Engineer: The target is ribosomal RNA small subunit methyltransferase E from Pseudomonadota.

Target sequence: MRISRIYLPIETPDIDNTINIAGDKAHYIRNVLRLKVGFTLHFFTPNGNQYQAKVGHISKHQVELVDISLTEIQPKNSSLKTTLAQGISSSDRMDYSIQKAAELGCSRIIPFISDFCSQKIPVHKFEKKLNHWQAVAISACEQSGRSSVMEITPIIEFSPLVKEIDNGIYLDPTADHFLYNLPKSLQQAHTFFIGPEGGFSPEELDAFEKANYLGVQLGQRVLRTETVAPVIMGAMHALYGDFKPLVE

Starting binder: MSFLKGFTKEELEELKEQAHNAKLYSYHQLHTGDISAASRAGHILMDLEDAIDEVEAEIEAAQ

Folding the sequences together gives this model.
């Protein structure tokens, strides 16, 4: 029997007492996970810890967690500090990119608006869109065994973002550089800029060059935007991360 | 749509229940890994949340 994992936004859970879960999370536990009284579940929190608990009382409006203890199970977090600055793409492609980035251990997604974005999100919908993307990320973290939720930042415009990020890396199929030999300072902590379906405009490419960002290519074939995030994560893990043998 | 310029608290609660159900469906699709269905459910949820926001704002303005 697979033990369900859930994220609880409780910074410091009081493990000496019961936890009462209400609202959407309670309905998720009851109706989606279908947990019953006495079932064991795991949960993780913003502090990065993972806990074991049993389902206690279940009512229409709440689920009680009892017998709470810190687990000895090691979290499956990535050692790389990867930020993906993702140009907002179509809804299903954006969701796919977020899901796979989280599954592969990405630390942070920065959704940005650029010249060729295909999805035009009105400002009044930003919060609802972020809530949706956060739900995608949380679900992927719950399923993959992570104990730290991938951060999704507020939506930002391209130009302010480039001014905020030092030493960004962008994807350019004509670049002479590859992921294989990134400067050492970028191997363990890095920010990759991924364009929307339409890519980067000439003005945006010029901005990257003026900011002294490093252009890299991912081979000779054209990749769909949602393919790029998992490819970057896989390659970075193989070259510099946890797709390599553990060193004892 | 304006709910006949007298949208009742009962009609608001029905919209809220619909949004809740859409959210649970979205959670289910995310849990099963069907990202396309989850994306569609997310759009429906956001539309319902917009409708709820409009109705709540109309009620507040009428006070």
């Amino acid at each position: 029997m697979r033990i369900s994992r859930i994220y609880l936004p409780i910074e410091t859970p009081d493990i000496d007492n019961t936890i009462n879960i209400a609202g959407d999370k309670a309905h998720y536990i009851r109706n989606v996970l279908r947990l019953k009284v006495g079932f064991t579940l795991h949960f993780f929190t913003p502090n990065g810890n993972q806990y074991q608990a049993k389902v206690g009382h279940i009512s229409k409006h709440q689920v009680e967690l009892v017998d709470i203890s810190l687990t000895e199970i090691q979290p499956k977090n990535s050692s790389l500090k990867t930020t993906l600055a993702q140009g907002i793409s179509s809804s299903d492609r954006m969701d796919y990119s977020i899901q796979k980035a989280a599954e592969l251990g990405c630390s942070r997604i920065i959704p940005f608006i650029s010249d060729f974005c295909s999805q035009k999100i009105p400002v009044h919908k930003f919060e609802k869109k972020l809530n949706h993307w956060q739900a995608v990320a949380i679900s992927a973290c719950e399923q993959s065994g992570r104990s730290s939720v991938m951060e999704i930042t507020p939506i930002i415009e391209f130009s302010p973002l480039v001014k905020e990020i030092d030493n960004g890396i962008y994807l350019d199929p004509t670049a002479d550089h590859f992921l294989y030999n990134l400067p050492k300072s970028l191997q363990q902590a890095h920010t990759f800029f991924i364009g929307p379906e339409g890519g980067f405009s000439p003005e945006e490419l010029d901005a990257f060059e003026k900011a002294n960002y490093l252009g890299v290519q991912l081979g000779q074939r054209v990749l769909r935007t949602e393919t790029v995030a998992p490819v970057i994560m896989g390659a970075m893990h193989a070259l510099y991360g946890d797709f390599k043998p553990l060193v004892e | 749509m304006s709910f006949l310029k007298g949208f009742t608290k009962e009609e608001l609660e029905e919209l809220k229940e619909q949004a809740h159900n859409a959210k649970l469906y979205s959670y289910h699709q995310l849990h099963t890994g069907d990202i396309s269905a989850a994306s569609r459910a997310g759009h429906i949820l956001m539309d319902l949340e917009d409708a709820i926001d409009e109705v709540e704002a109309e009620i507040e303005a009428a006070q």

Analyst: All structures and binding changes here are computed predictions, not laboratory measurements.

Engineer: What do Ile35→Gln and Met46→Arg, in the binder's second helix, do?

Analyst: Ile35 rests against the target's Asp95, Tyr96 and Gln99, and Met46 against its Lys128, Lys129 and His132. Predicted binding is far weaker, with no reliable placement of the binder. Glutamine may sacrifice hydrophobic packing, while arginine may repel the lysines.

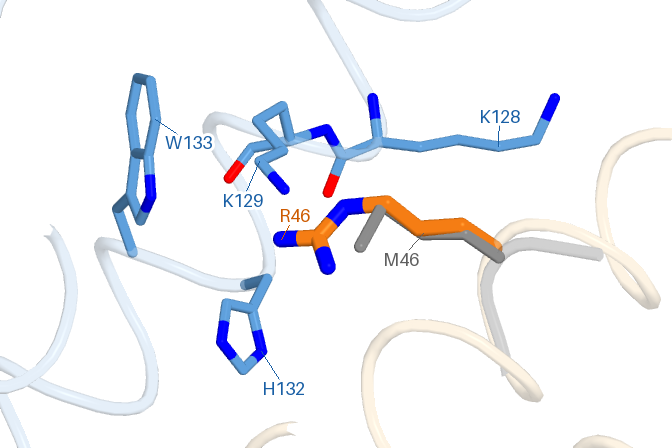
Met46→Arg overlaid on the earlier pose, with the old side chain gray, the new orange, and target Lys128, Lys129 and His132 blue. Each close-up shows one of several predicted models, with close polar atoms joined by dashes; the text follows the consensus of the predictions, so the two can differ.

Engineer: How about Glu49→Asp with Asp50→Trp, further along that helix?

Analyst: Glu49 touches target Lys128, and Asp50 forms salt bridges with Lys125 and Lys128. Computed binding goes down and the pose becomes uncertain, plausibly because bulky, neutral tryptophan cannot keep those bridges.

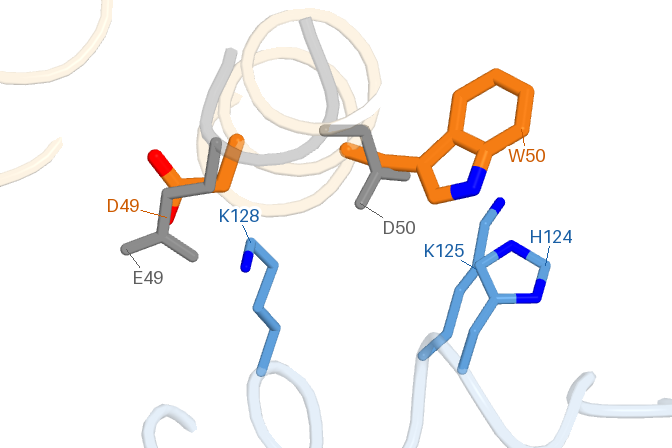
Asp50→Trp and Glu49→Asp beside target His124, Lys125 and Lys128.

Engineer: And His31→Asn with Ile35→Ala?

Analyst: His31, in the first helix, touches target Val32 and hydrogen-bonds to Gln143, while Ile35 covers the target's Tyr96 patch. Predicted affinity decreases sharply, leaving no dependable pose. Both replacements are smaller and may leave gaps.

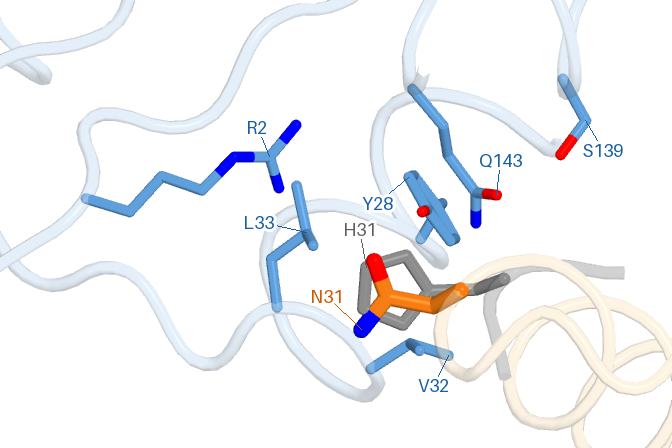
His31→Asn near target Val32 and Gln143.

Engineer: What happens with His20→Gln and Asp50→Arg?

Analyst: His20, in the first helix, hydrogen-bonds to target Asp24 and touches His27; Asp50 pairs with the target lysines. The edits are predicted to weaken binding greatly. The pose is unresolved, but arginine likely turns attraction to those lysines into repulsion.

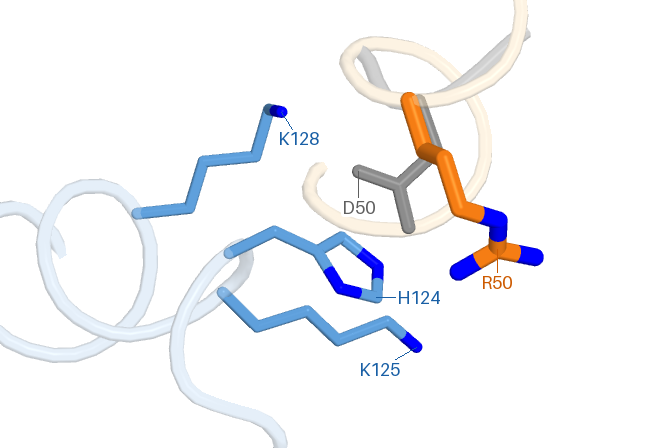
Asp50→Arg overlaid on the earlier pose, near target Lys125 and Lys128.

Engineer: What about Leu24→Ser and Ser39→Asn, one in each helix?

Analyst: Leu24 meets target His27, while Ser39 touches target Asp92 and hydrogen-bonds to Asp95. The variant underperforms in silico and cannot be placed reliably. Serine offers less packing surface than leucine, and asparagine may not fit where the small hydroxyl does.

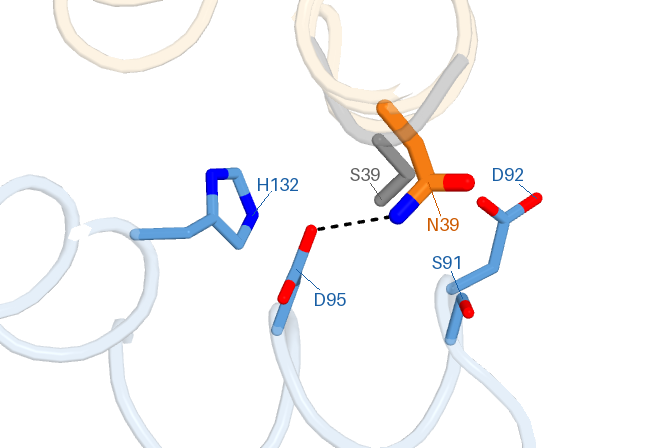
Ser39→Asn beside target Asp92 and Asp95.

Engineer: How do His28→Glu and Met46→Ile fare?

Analyst: His28, in the first helix, touches target Val32, and Met46 lies against target Lys128, Lys129 and His132. Predicted affinity increases, so this becomes the template, the design that further edits build on. Glu28 keeps Val32, and Ile46 trades His132 for Lys125. The binder's His43 and Asp50 gain hydrogen bonds to target Lys129 and His124 respectively, and its His31 reaches Leu33. Branched isoleucine may seat the helix better along the lysines' hydrocarbon stems.

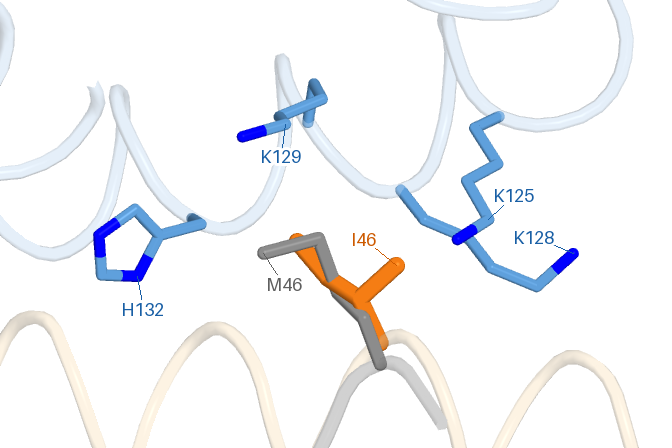
Met46→Ile among target Lys125, Lys128, Lys129 and His132.

Engineer: What do Lys23→Arg and Glu49→Tyr do to that template?

Analyst: Lys23, in the first helix, forms a salt bridge with target Asp24, and Glu49 touches target Lys128. Predicted binding is weaker. Both replacements keep those contacts, though binder His31 loses Leu33. Removing a negative charge beside Lys128 may contribute.

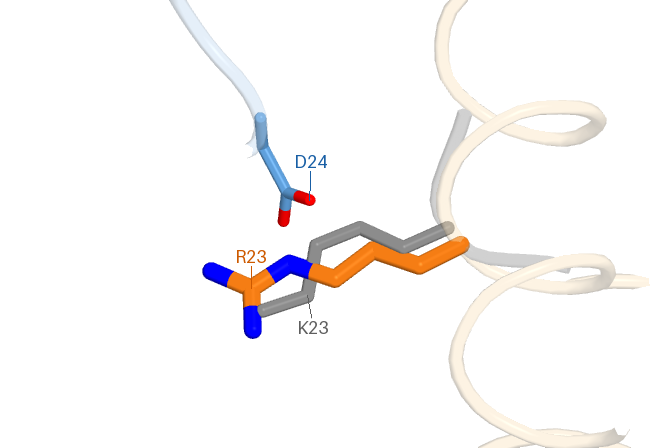
Lys23→Arg beside target Asp24.

Engineer: And Leu30→Asp with Glu49→Asp?

Analyst: Leu30, in the first helix, sits against target Val136 and Ser139, and Glu49 against target Lys128. Computed binding goes down steeply, with no trustworthy pose. Putting a charge against nonpolar valine is the likelier problem.

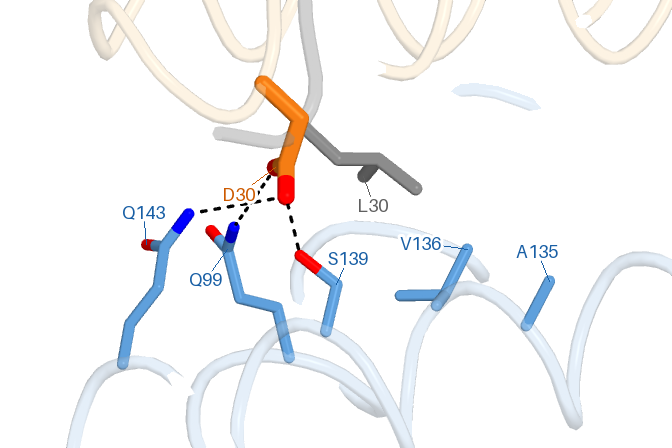
Leu30→Asp near target Ala135, Val136 and Ser139.

Engineer: What comes of Tyr27→Leu and His43→Tyr?

Analyst: Tyr27, in the first helix, only grazes target Asp24, Tyr28 and Ala135. His43, in the second, hydrogen-bonds to target Ser91 and Lys129. Predicted binding is about unchanged, so the template stays. Leu27 touches Tyr28, while Tyr43 touches Ser91, Lys129 and His132 and hydrogen-bonds to Asp95. The new contacts may simply offset those lost.

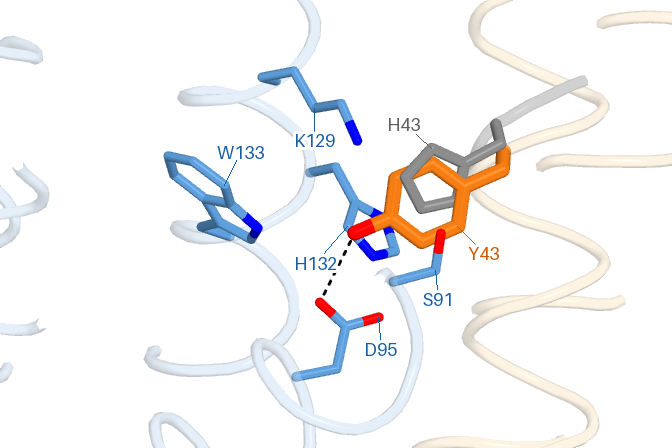
His43→Tyr among target Ser91, Asp95, Lys129 and His132.

Engineer: How about His31→Asn with Ile35→Pro?

Analyst: His31 now touches target Val32 and Leu33, and Ile35 still covers the Tyr96 patch. The pair is predicted to weaken binding severely, and the pose is uncertain. Proline lacks a backbone amide hydrogen and could distort the helix as well as lose packing.

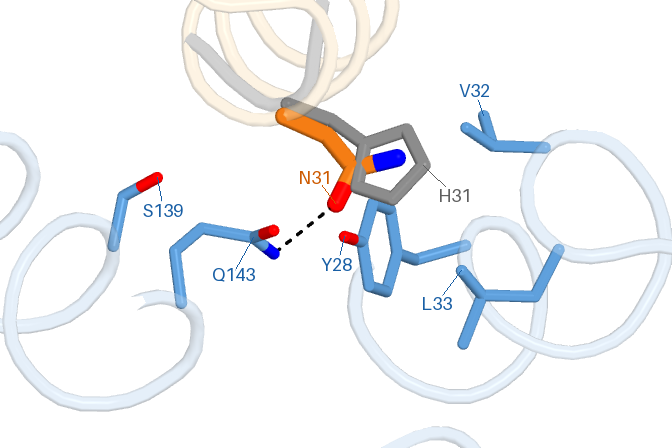
His31→Asn near target Val32 and Leu33.

Engineer: And His31→Glu with Ala38→Ser?

Analyst: His31 has those same contacts, and Ala38, in the second helix, brushes target His132. Predicted affinity decreases greatly. Glu31 keeps Val32 and hydrogen-bonds to target Tyr28 but loses Leu33, while Ser38 remains peripheral. An acid may suit this largely nonpolar spot poorly.

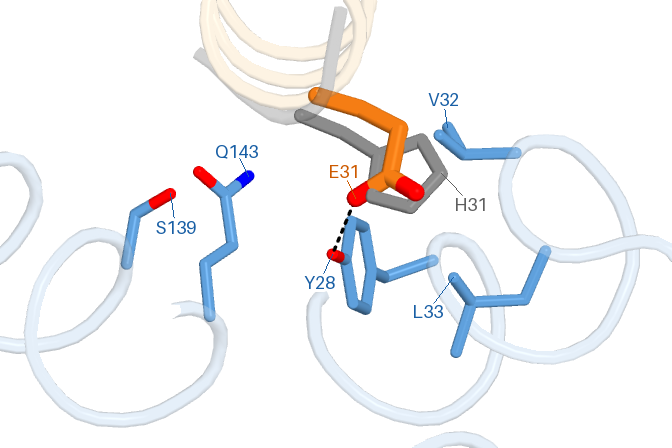
His31→Glu beside target Tyr28, Val32 and Leu33.

Engineer: What about His31→Arg with His43→Glu?

Analyst: His31 contacts target Val32 and Leu33, and His43 bonds to target Ser91 and Lys129. Computed binding goes up, and both edits enter the template. Arg31 retains only Leu33. Glu43 keeps the Ser91 hydrogen bond and forms a salt bridge with Lys129, a plausible source of the gain, although neither edit is tested alone.

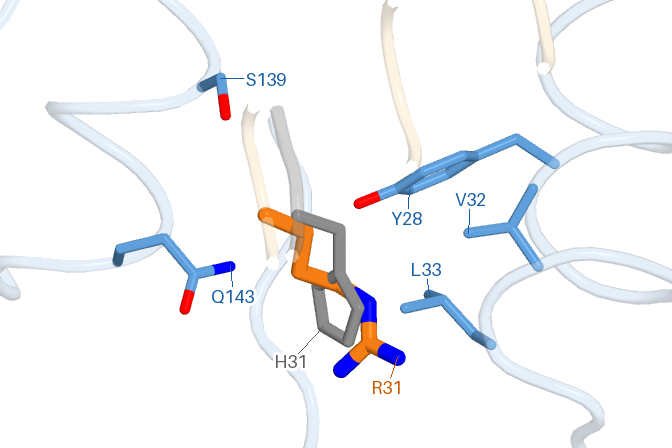
His31→Arg beside target Val32 and Leu33.

Engineer: What follows from Ile35→Ala and Asp53→Lys?

Analyst: Ile35 meets the Tyr96 patch, and Asp53, in the second helix, pairs with target Lys128. Predicted binding is much weaker, with no settled pose. Lost packing and charge repulsion could both contribute.

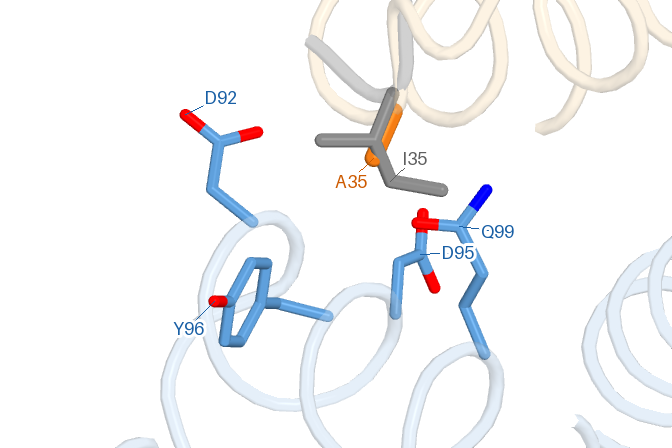
Ile35→Ala near target Asp95, Tyr96 and Gln99.

Engineer: And Arg31→Tyr with Glu49→Asp?

Analyst: Arg31 touches target Leu33, and Glu49 target Lys128. Computed binding holds roughly level, and the template is kept. Tyr31 spans target Tyr28, Val32 and Leu33, Asp49 keeps Lys128, and binder Leu30's backbone hydrogen-bonds to Gln143. Losses elsewhere, including the bridge from binder Asp50 to Lys125, may cancel these gains.

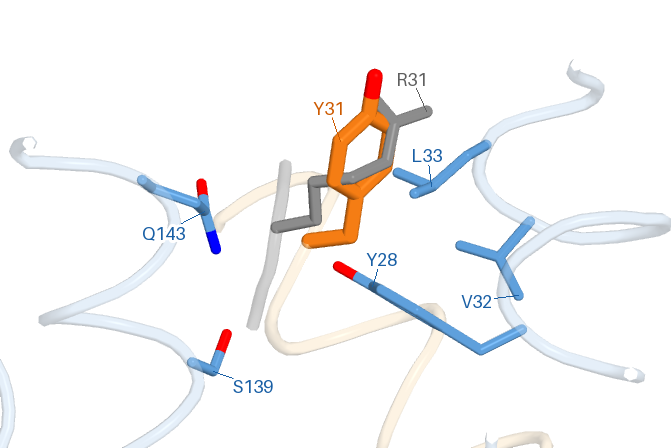
Arg31→Tyr beside target Tyr28, Val32 and Leu33.

Engineer: How does Lys23→Gln fare with the reversal Ile46→Met?

Analyst: Lys23 pairs with target Asp24, and Ile46 lies along target Lys125, Lys128 and Lys129. This variant underperforms the template in silico. Gln23 touches Asp24 without a salt bridge, and Met46 swaps Lys125 for His132. Either change could be responsible.

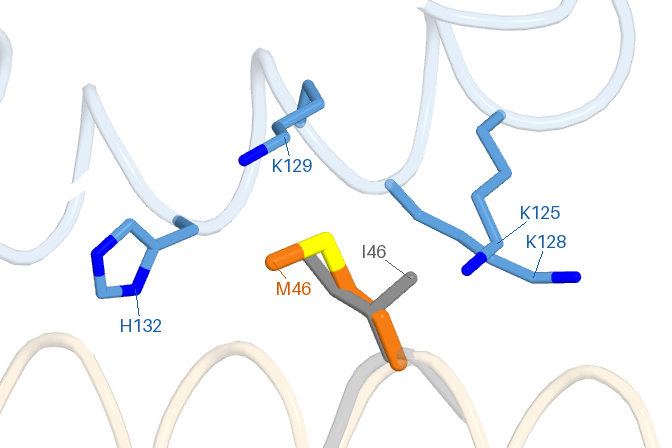
Ile46→Met among target Lys125, Lys128, Lys129 and His132.

Engineer: What about Phe7→Lys and Glu28→Asp, both in the first helix?

Analyst: Phe7 has no consistent target contact, and Glu28 touches target Val32. Predicted binding is stronger, and the template takes both edits. Lys7 also lacks a steady contact, and Asp28 keeps Val32. Binder Leu24 gains Val32, while Arg31 loses Leu33. The shorter acid may let the helix settle closer, but the contacts do not establish a cause.

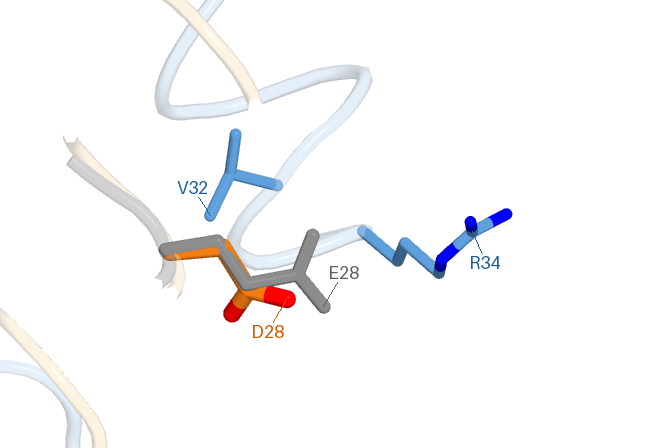
Glu28→Asp near target Val32 and Arg34.

Engineer: And His20→Leu with Glu60→Ala?

Analyst: His20 rests on target His27, while Glu60, late in the second helix, makes no lasting contact. Predicted affinity decreases sharply. Leu20 touches target Asp24 and His27, but binder Lys23 loses its Asp24 bridge and binder Tyr27 loses Tyr28. Leucine may suit this polar patch poorly.

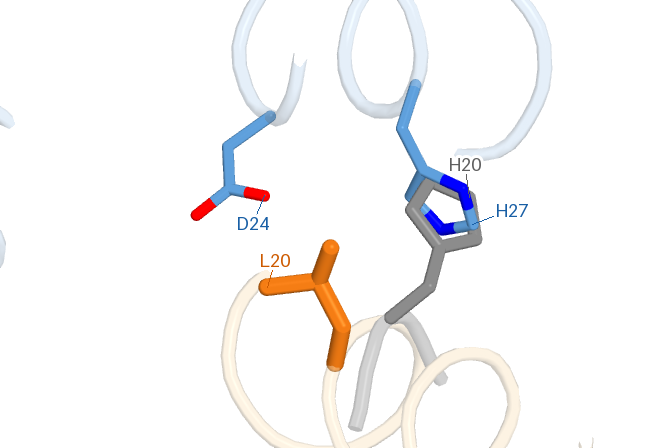
His20→Leu near target Asp24 and His27, with the old binder overlaid on the new pose.

Engineer: What if His20→Leu comes with Ser36→Arg instead?

Analyst: His20 again starts against target His27, and Ser36, in the second helix, skims target Asp92. Computed binding goes far down. Both contacts persist, so they do not explain the drop. Two trials now point toward Leu20, though neither isolates it.

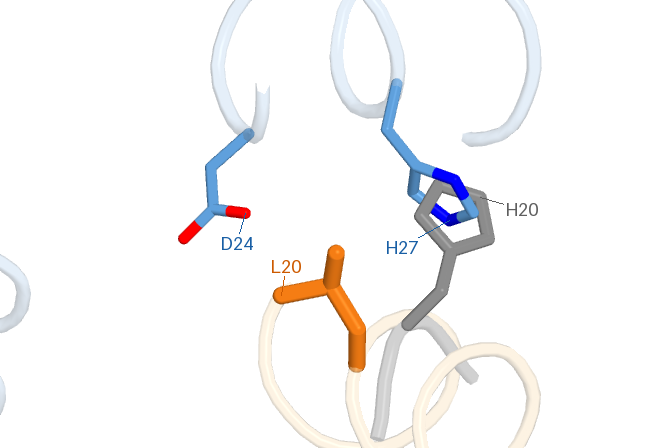
His20→Leu beside target Asp24 and His27, with the old binder superimposed on the new pose.

Engineer: Which design is best overall?

Analyst: The template carrying Phe7→Lys, His28→Asp, His31→Arg, His43→Glu and Met46→Ile. Its predicted binding is far stronger than the starting design's, and its interface is modelled with confidence.

Final binder: MSFLKGKTKEELEELKEQAHNAKLYSYDQLRTGDISAASRAGEILIDLEDAIDEVEAEIEAAQ

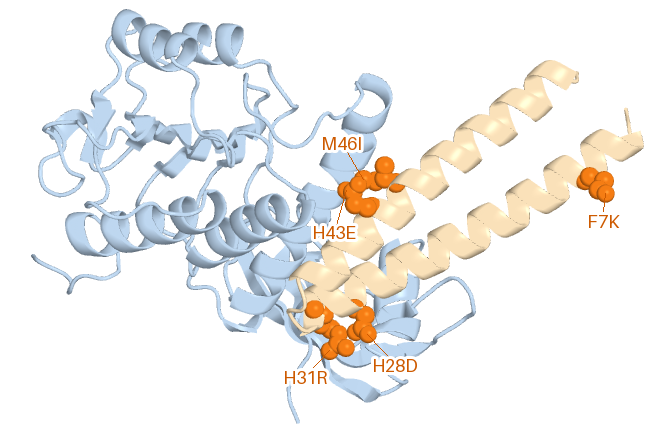
The final complex, with the target pale blue, the binder pale orange and side chains that differ from the start as orange spheres.

Engineer: So what does this target want from a binder?

Analyst: The predictions favor an acidic second helix facing target Lys125, Lys128 and Lys129. The binder's Glu43, Asp47, Asp50 and Asp53 form salt bridges there, with Glu49 alongside and hydrophobic Ile46 against the lysine stems. That helix also places branched Ile35 on target Tyr96 and small, polar Ser39 at target Asp95.

On the first helix, they favor His20 against target His27, positive Lys23 at target Asp24, Leu24 and short Asp28 by target Val32, and nonpolar Leu30 on target Val136. Position 31 accommodates histidine, arginine or tyrosine.

They argue against positive charges at binder positions 46, 50 and 53, an acid at 30, asparagine or glutamate at 31, leucine at 20, and small, polar or helix-breaking residues at 35. Because every trial pairs two edits, each single-position preference remains an inference.